User: Which surface of bacterial Vegetative protein 12B does this 66-residue minibinder cover?

Target: MEKAILKSDLGLSPNNDGTVLRLSIPQPTEERRRELVKEVKKEAEEAKVAIRNIRRDANEELKKLEKSGEITEDDLRSYGEDVQAITDESIKRIDEIAKNKEAEIMEV

Starting binder: MTKEEIREILREIARAVFDPLVRPIEQMPPNGGGDDEAQSEARREAARAQRRGLRELARRIRERRQ

Computed backbone of the complex, before any changes:
């Protein structure tokens, strides 16, 4: 495991005095905002990959149930379609959440 | 106890998986980056929720066979 995940935020220089902040958090430059947007897109892509892996694992478990006779082949097909629809909806929602966060970052 | 009940259980599993996965994105501060350890833990939490949910689904299917 990496040593501490982040020793400080990727971001802005803290005020060097540390005592008084009326922390007027500095507004990020446009270049910094673009870097943050890239990070949001990266996290969204990784979440979608996780959803797809989870879809695959669910289908494998349903197949085991079918092979053991616990569900029928028709049940496997039907539940598999449900898993697909649910995960497609989740992927769409991840894209929406990411776009909203990107807009939030750029709005500043 | 029908296909519709099982479909609803699948949706509940999906919620339990989805919420941890999106939390790090939603909670990312607009002036800072993400937290890699929080993101990795979110993925582990989602995987655990799925395993628990699929085990519970299988248990309920077996009970219906009685």
């Amino acid at each position: 495991m990496e040593k501490a995940i982040l020793k400080s935020d990727l971001g802005l220089s803290p005020n060097n005095d540390g005592t008084v902040l009326r922390l007027s958090i500095p507004q990020p430059t446009e270049e910094r905002r673009r870097e943050l947007v890239k990070e949001v897109k990266k996290e969204a892509e990784e979440a979608k990959v996780a959803i797809r892996n989870i879809r695959r694992d669910a289908n494998e478990e349903l197949k085991k149930l079918e092979k053991s006779g616990e569900i029928t082949e028709d049940d496997l097909r039907s539940y598999g379609e449900d898993v697909q629809a649910i995960t497609d909806e989740s992927i769409k929602r991840i894209d929406e959440i990411a776009k909203n966060k990107e807009a939030e970052i750029m709005e500043v | 106890m029908t296909k519709e009940e099982i479909r609803e259980i699948l949706r509940e599993i999906a919620r339990a998986v989805f919420d941890p996965l999106v939390r790090p994105i939603e909670q990312m501060p607009p002036n800072g980056g993400g937290d890699d350890e929080a993101q990795s833990e979110a993925r582990r939490e989602a995987a655990r929720a799925q395993r628990r949910g699929l085990r519970e689904l299988a248990r309920r299917i077996r009970e219906r066979r009685q």

Advisor: Its two helices and connecting loop cover a long helical face, where the target's hydrophobic Ile54, Tyr79, Ile86 and Ile97 lie among charged residues. All structures and outcomes here are computed, not measured. Each round starts from the best design so far, the parent.

User: The binder's Glu26 backbone hydrogen-bonds to target Lys101, and its Arg65 rests against target Glu70. What's E26N+R65H likely to do to binding?

Advisor: Likely diminish it sharply. No reliable bound arrangement emerges, so contacts cannot show which swap is responsible.

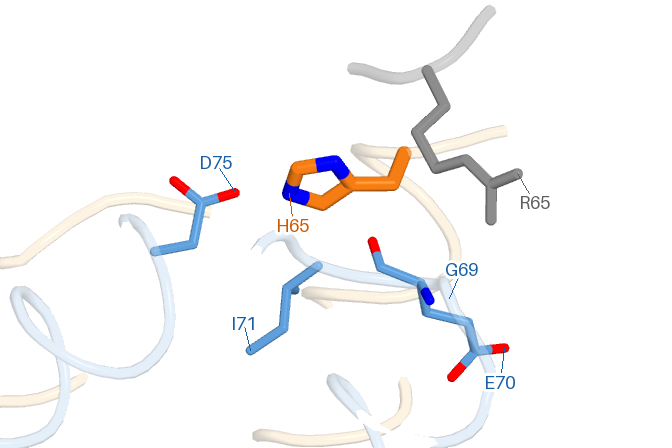
R65H near target Glu70 and Ile71, with the old side chain gray, the new one orange and target residues blue. Throughout, dashed lines are the polar contacts of just the one model drawn; a bond that most other predictions lack is treated as absent in the text.

User: Does E26D+E37M improve recognition? Binder Glu26 has that backbone bond, while Glu37, in its second helix, has no steady contact.

Advisor: No, predicted recognition worsens. Asp26 keeps the bond to target Lys101 and Met37 stays unengaged, leaving the decline unexplained.

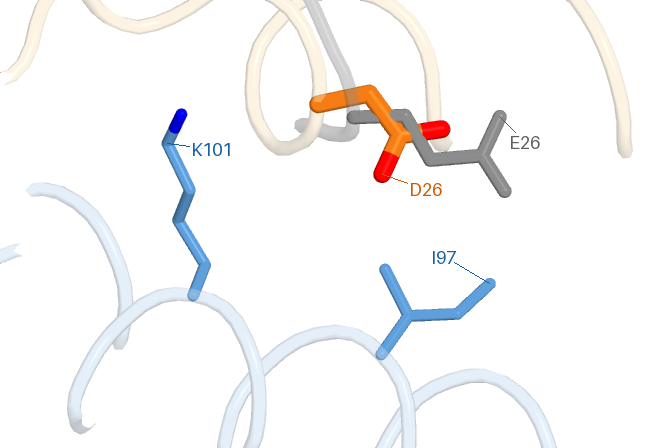
E26D beside target Ile97 and Lys101.

User: Binder loop residue Gly33 grazes target Arg32, Leu36 and Glu39; second-helix Gln50 touches target Ile54 and hydrogen-bonds to its backbone. Can you tell me whether G33R+Q50F improves or worsens binding?

Advisor: Worsens it, by prediction. Phe50 meets target Ile54, Asp57 and Ala58 without the hydrogen bond, Arg33 finds no steady partner, and binder Leu54 loses target Ala58. The ring may crowd its neighbor, or the loop may need glycine's flexibility.

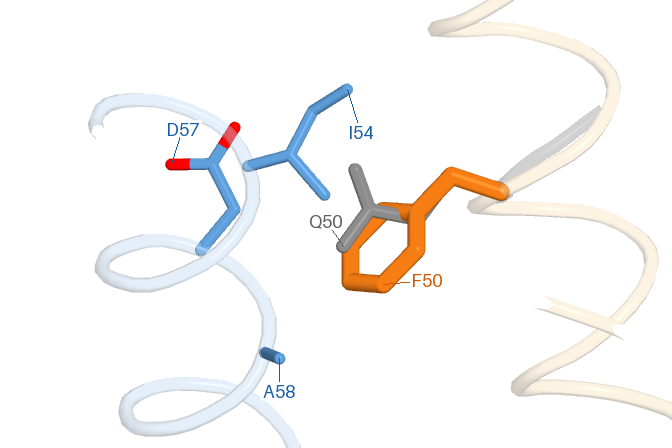
Q50F beside target Ile54, Asp57 and Ala58.

User: In the binder's second helix, Asp36 has no steady contact, and Leu54 lies against target Ala58 and Glu61. Does D36S+L54I tend to improve or spoil binding?

Advisor: It seems to do neither in the predictions. Ser36 remains unengaged and Ile54 keeps both contacts, probably because it matches leucine in size and hydrophobicity. The parent stays.

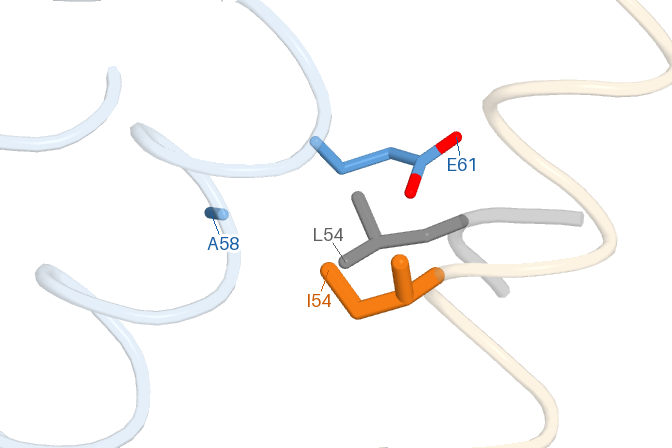
L54I beside target Ala58 and Glu61.

User: Binder loop residue Pro30 brushes target Leu36, Glu104 and Ile105; second-helix Leu57 just reaches target Leu62. Is it true that P30E+L57K binds more poorly than the parent?

Advisor: Yes, predicted binding is far poorer, with no dependable placement. Glu30 might repel target Glu104, and Lys57 might disturb hydrophobic packing.

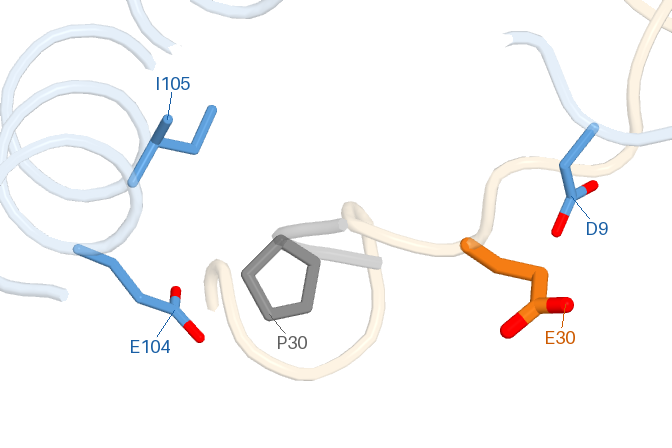
P30E laid onto the parent's pose, near target Glu104 and Ile105.

User: In the binder's first helix, Lys3 skims target Asp75, Ser78 and Tyr79, while Arg7 salt-bridges target Asp82. What's K3E+R7Y likely to do?

Advisor: Likely diminish binding greatly. The complex becomes uncertain, plausibly because two positive charges vanish and a negative one appears beside an acidic patch.

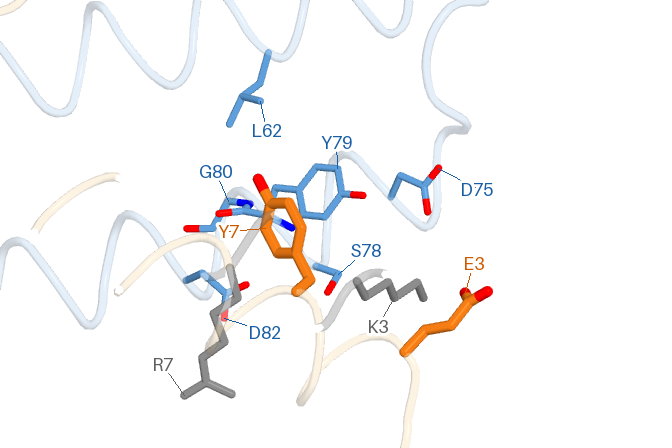
K3E+R7Y laid onto the parent's pose, near target Asp75, Tyr79 and Asp82.

User: Val17, in the binder's first helix, touches target Ile54; binder Glu37 has no steady partner. Does V17L+E37V improve recognition?

Advisor: No, modelled recognition is much worse, without a convincing bound structure. Leucine may be too bulky there, though valine could also weaken the second helix.

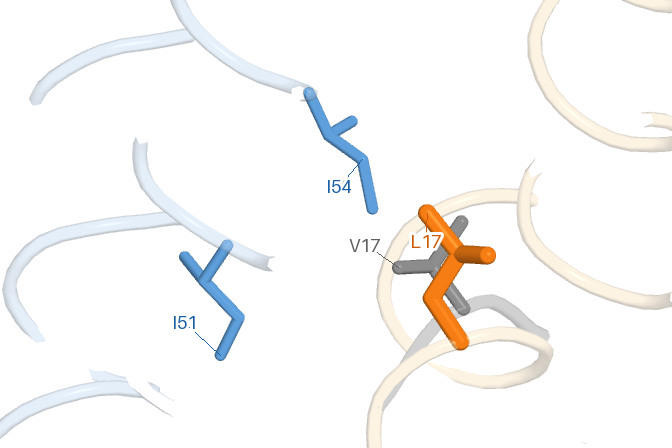
V17L beside target Ile51 and Ile54.

User: Binder Lys3 skims the patch around target Tyr79, and Val22, farther along that helix, touches target Ile97. Does K3H+V22F improve or worsen binding?

Advisor: It is predicted to worsen it greatly. His3 meets target Tyr79, while Phe22 spreads over target Ser90, Arg93, Ile94 and Ile97. Binder Phe18 gives up the last three for target Ile51 and Ile54, suggesting two rings competing for one site.

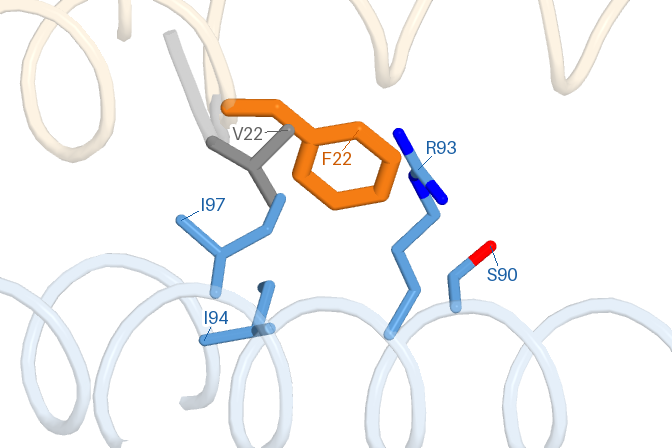
V22F among target Ser90, Arg93, Ile94 and Ile97.

User: Does K3L+D35W tend to improve or spoil binding? It replaces the same lightly touching binder Lys3, plus loop residue Asp35, which lacks steady contacts.

Advisor: It tends to spoil predicted binding. Leu3 gains target Tyr79 and Trp35 gains target Glu43, so contacts alone don't explain it. Losing lysine's charge near target Asp75 may matter.

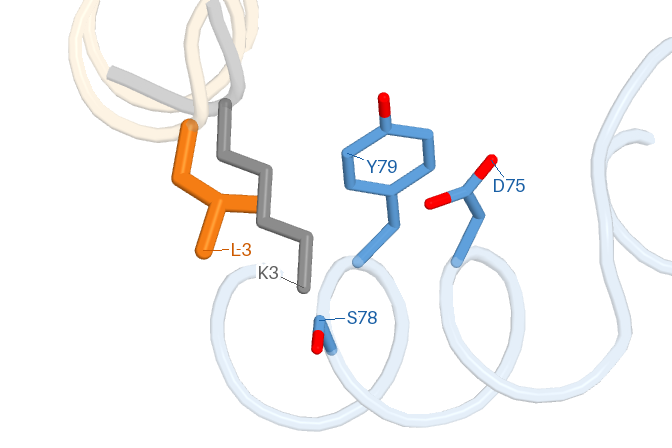
K3L beside target Asp75, Ser78 and Tyr79.

User: Binder Ala14, midway along the first helix, grazes target Ile86, and binder Gln50 bonds to the backbone of target Ile54. Is A14P+Q50N a poorer binder than the parent?

Advisor: Yes, far poorer by prediction, with no trustworthy pose. Proline disrupts helices, making it the likelier cause, though this round cannot separate the swaps.

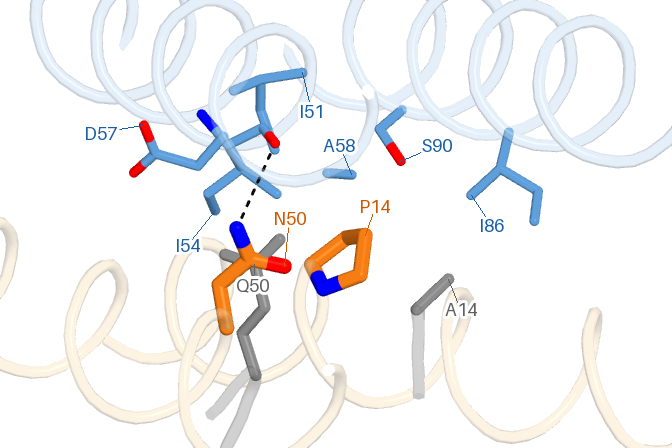
A14P+Q50N near target Ile54, Asp57 and Ile86.

User: Binder Val17 and Gln50 both touch target Ile54, from different helices. What's V17A+Q50N likely to do to binding?

Advisor: Likely enhance it greatly, and this becomes the parent. Asn50 still touches target Ile54, without the hydrogen bond, and Ala17 only grazes it. Binder Lys3 settles onto target Tyr79, while binder Gln39 loses a hydrogen bond to target Glu43. Smaller side chains may seat the helices better, though neither swap is isolated. Asn50's presence here further implicates proline in the previous round.

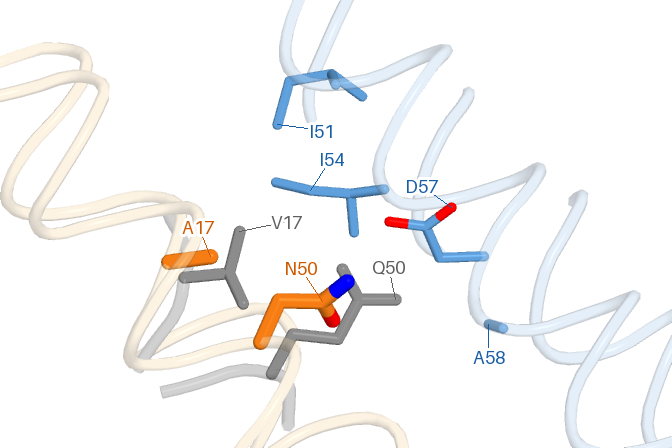
V17A+Q50N around target Ile51, Ile54 and Asp57.

User: Binder Ile6, in the first helix, rests on target Tyr79, and Gln39, in the second, on target Glu43. Does I6V+Q39L improve recognition?

Advisor: No, computed recognition is about the same, so neither swap is kept. Both replacements retain their partners, perhaps explaining the tolerance, although binder Arg7 loses its salt bridge to target Asp82.

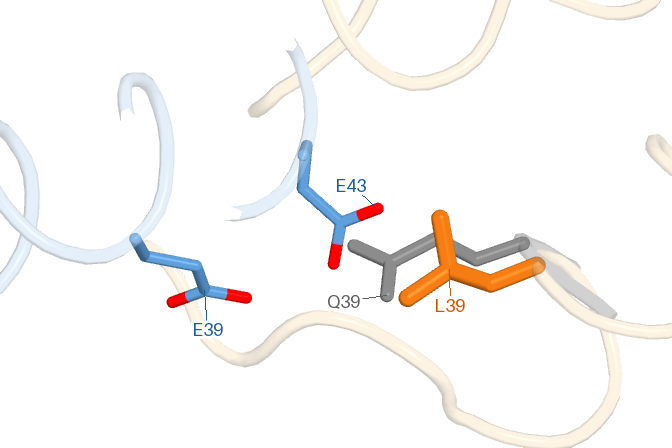
Q39L beside target Glu39 and Glu43.

User: In the binder's first helix, Arg11 touches target Ile86 and salt-bridges target Glu89; Leu21 covers target Ala50 and Ile51. Can you tell me whether R11V+L21V improves or worsens binding?

Advisor: Worsens it, the predictions say. Both valines keep the hydrophobic contacts, and Val21 adds target Ala47, but the salt bridge disappears. That loss, or valine's poorer fit in helices, could be responsible.

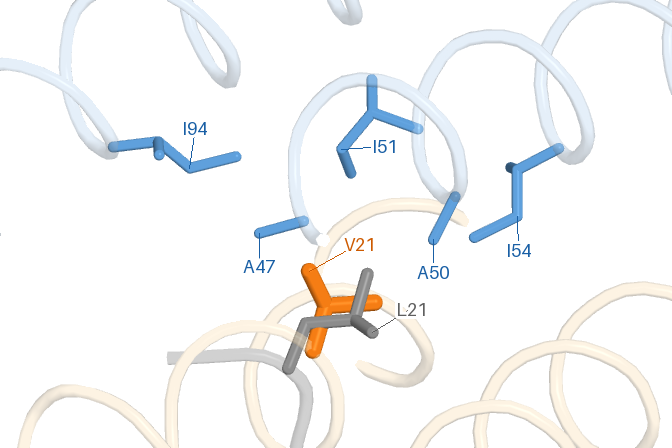
L21V among target Ala47, Ala50 and Ile51.

User: Binder Ile6 touches target Tyr79, while binder Phe18 nestles among target Ser90, Arg93, Ile94 and Ile97. Does I6L+F18L tend to improve or spoil binding?

Advisor: It is expected to spoil it badly. The binder shifts: Leu18 retains only target Arg93 and Ile94, Leu6 adds target Asp82, and binder Lys3 loses its salt bridge to target Asp75. The aromatic ring may hold the helix in position, though either swap could contribute.

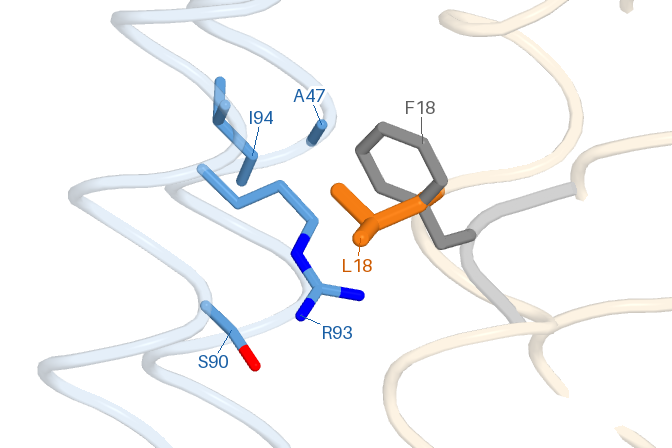
F18L near target Arg93 and Ile94, with the old binder laid onto the new pose.

User: Binder Leu10 lies against target Val83, and binder Leu21 against target Ala50 and Ile51. Is it true that L10D+L21Y binds more poorly than the parent?

Advisor: Yes, predicted binding falls steeply, and no credible complex emerges. Aspartate would probably bury a charge against hydrophobic surface, while tyrosine may overfill its site.

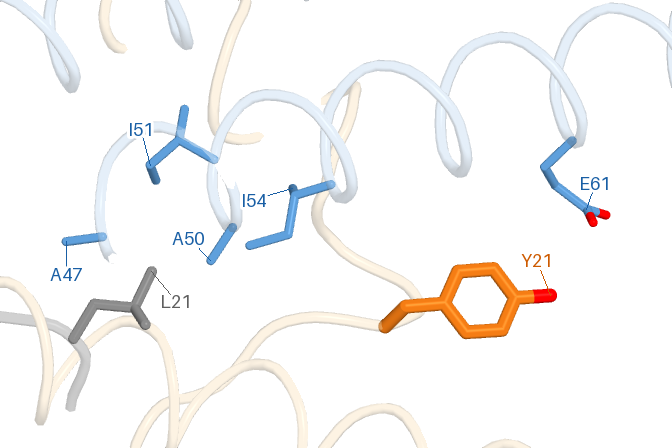
L21Y laid onto the parent's pose, near target Ala50, Ile51 and Ile54.

User: Binder Ile6 contacts target Tyr79, and in this parent binder Asp36 sits near the likewise negative target Glu39. What's I6V+D36R likely to do to binding?

Advisor: Likely enhance it, and both swaps are kept. Val6 retains target Tyr79, Arg36 has no steady partner, and binder Lys3 and Pro30 gain target Ser78 and Ile105, respectively. Since I6V appeared in a neutral pair, relief of charge repulsion is a plausible cause. However, D36S also removed that charge in a neutral pair, so any benefit may depend on this parent or on adding positive charge.

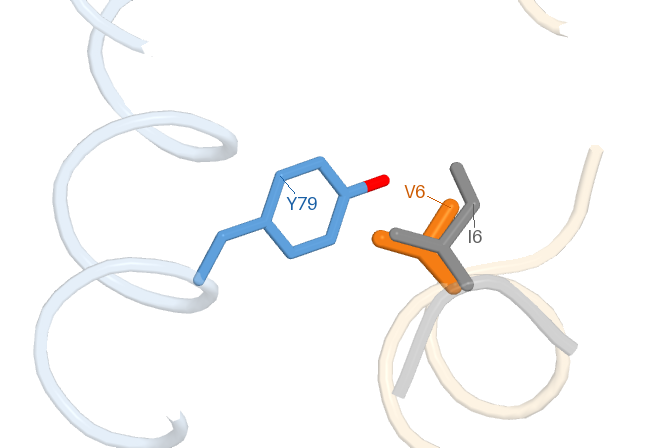
I6V beside target Tyr79.

User: Which design is best overall?

Advisor: The one carrying I6V+V17A+D36R+Q50N, predicted to bind far better than the start, with a confidently modelled interface: MTKEEVREILREIARAAFDPLVRPIEQMPPNGGGDREAQSEARREAARANRRGLRELARRIRERRQ

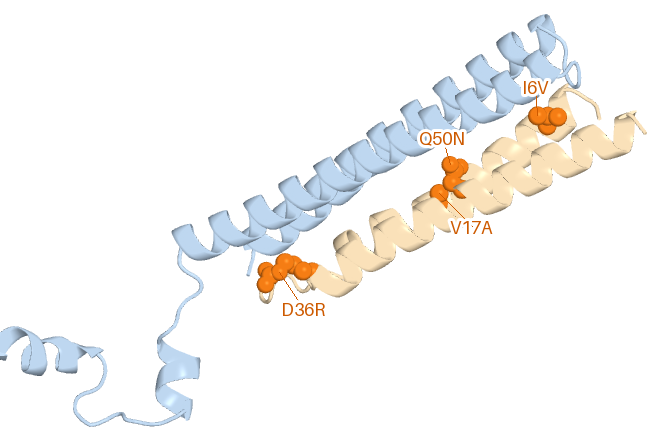
The whole final complex, with the target pale blue, the binder pale orange and side chains differing from the start as orange spheres.

User: What does this target want from a binder?

Advisor: The predictions favor a hydrophobic stripe along the binder's first helix: Val6 and Leu10 at target Tyr79, Leu21 at target Ala50 and Ile51, and aromatic Phe18 with aliphatic Val22 and Ile25 around target Ile97. Facing target Ile54, they favor the compact pair Ala17 and Asn50.

Around that stripe, they favor positive side chains near acidic patches: binder Lys3 at target Asp74 and Asp75, Arg43 at target Glu43 and Glu46, and Arg62 at target Glu70. Backbone hydrogen bonds from binder Glu26 and Met28 hold target Lys101.

Because the swaps come in pairs, the cautions are inferences: avoid extra bulk at binder positions 17, 22 and 50, negative charge at 3, 10, 30 and 36, losing the ring at 18, and proline at 14. Added contacts alone do not ensure better predicted binding.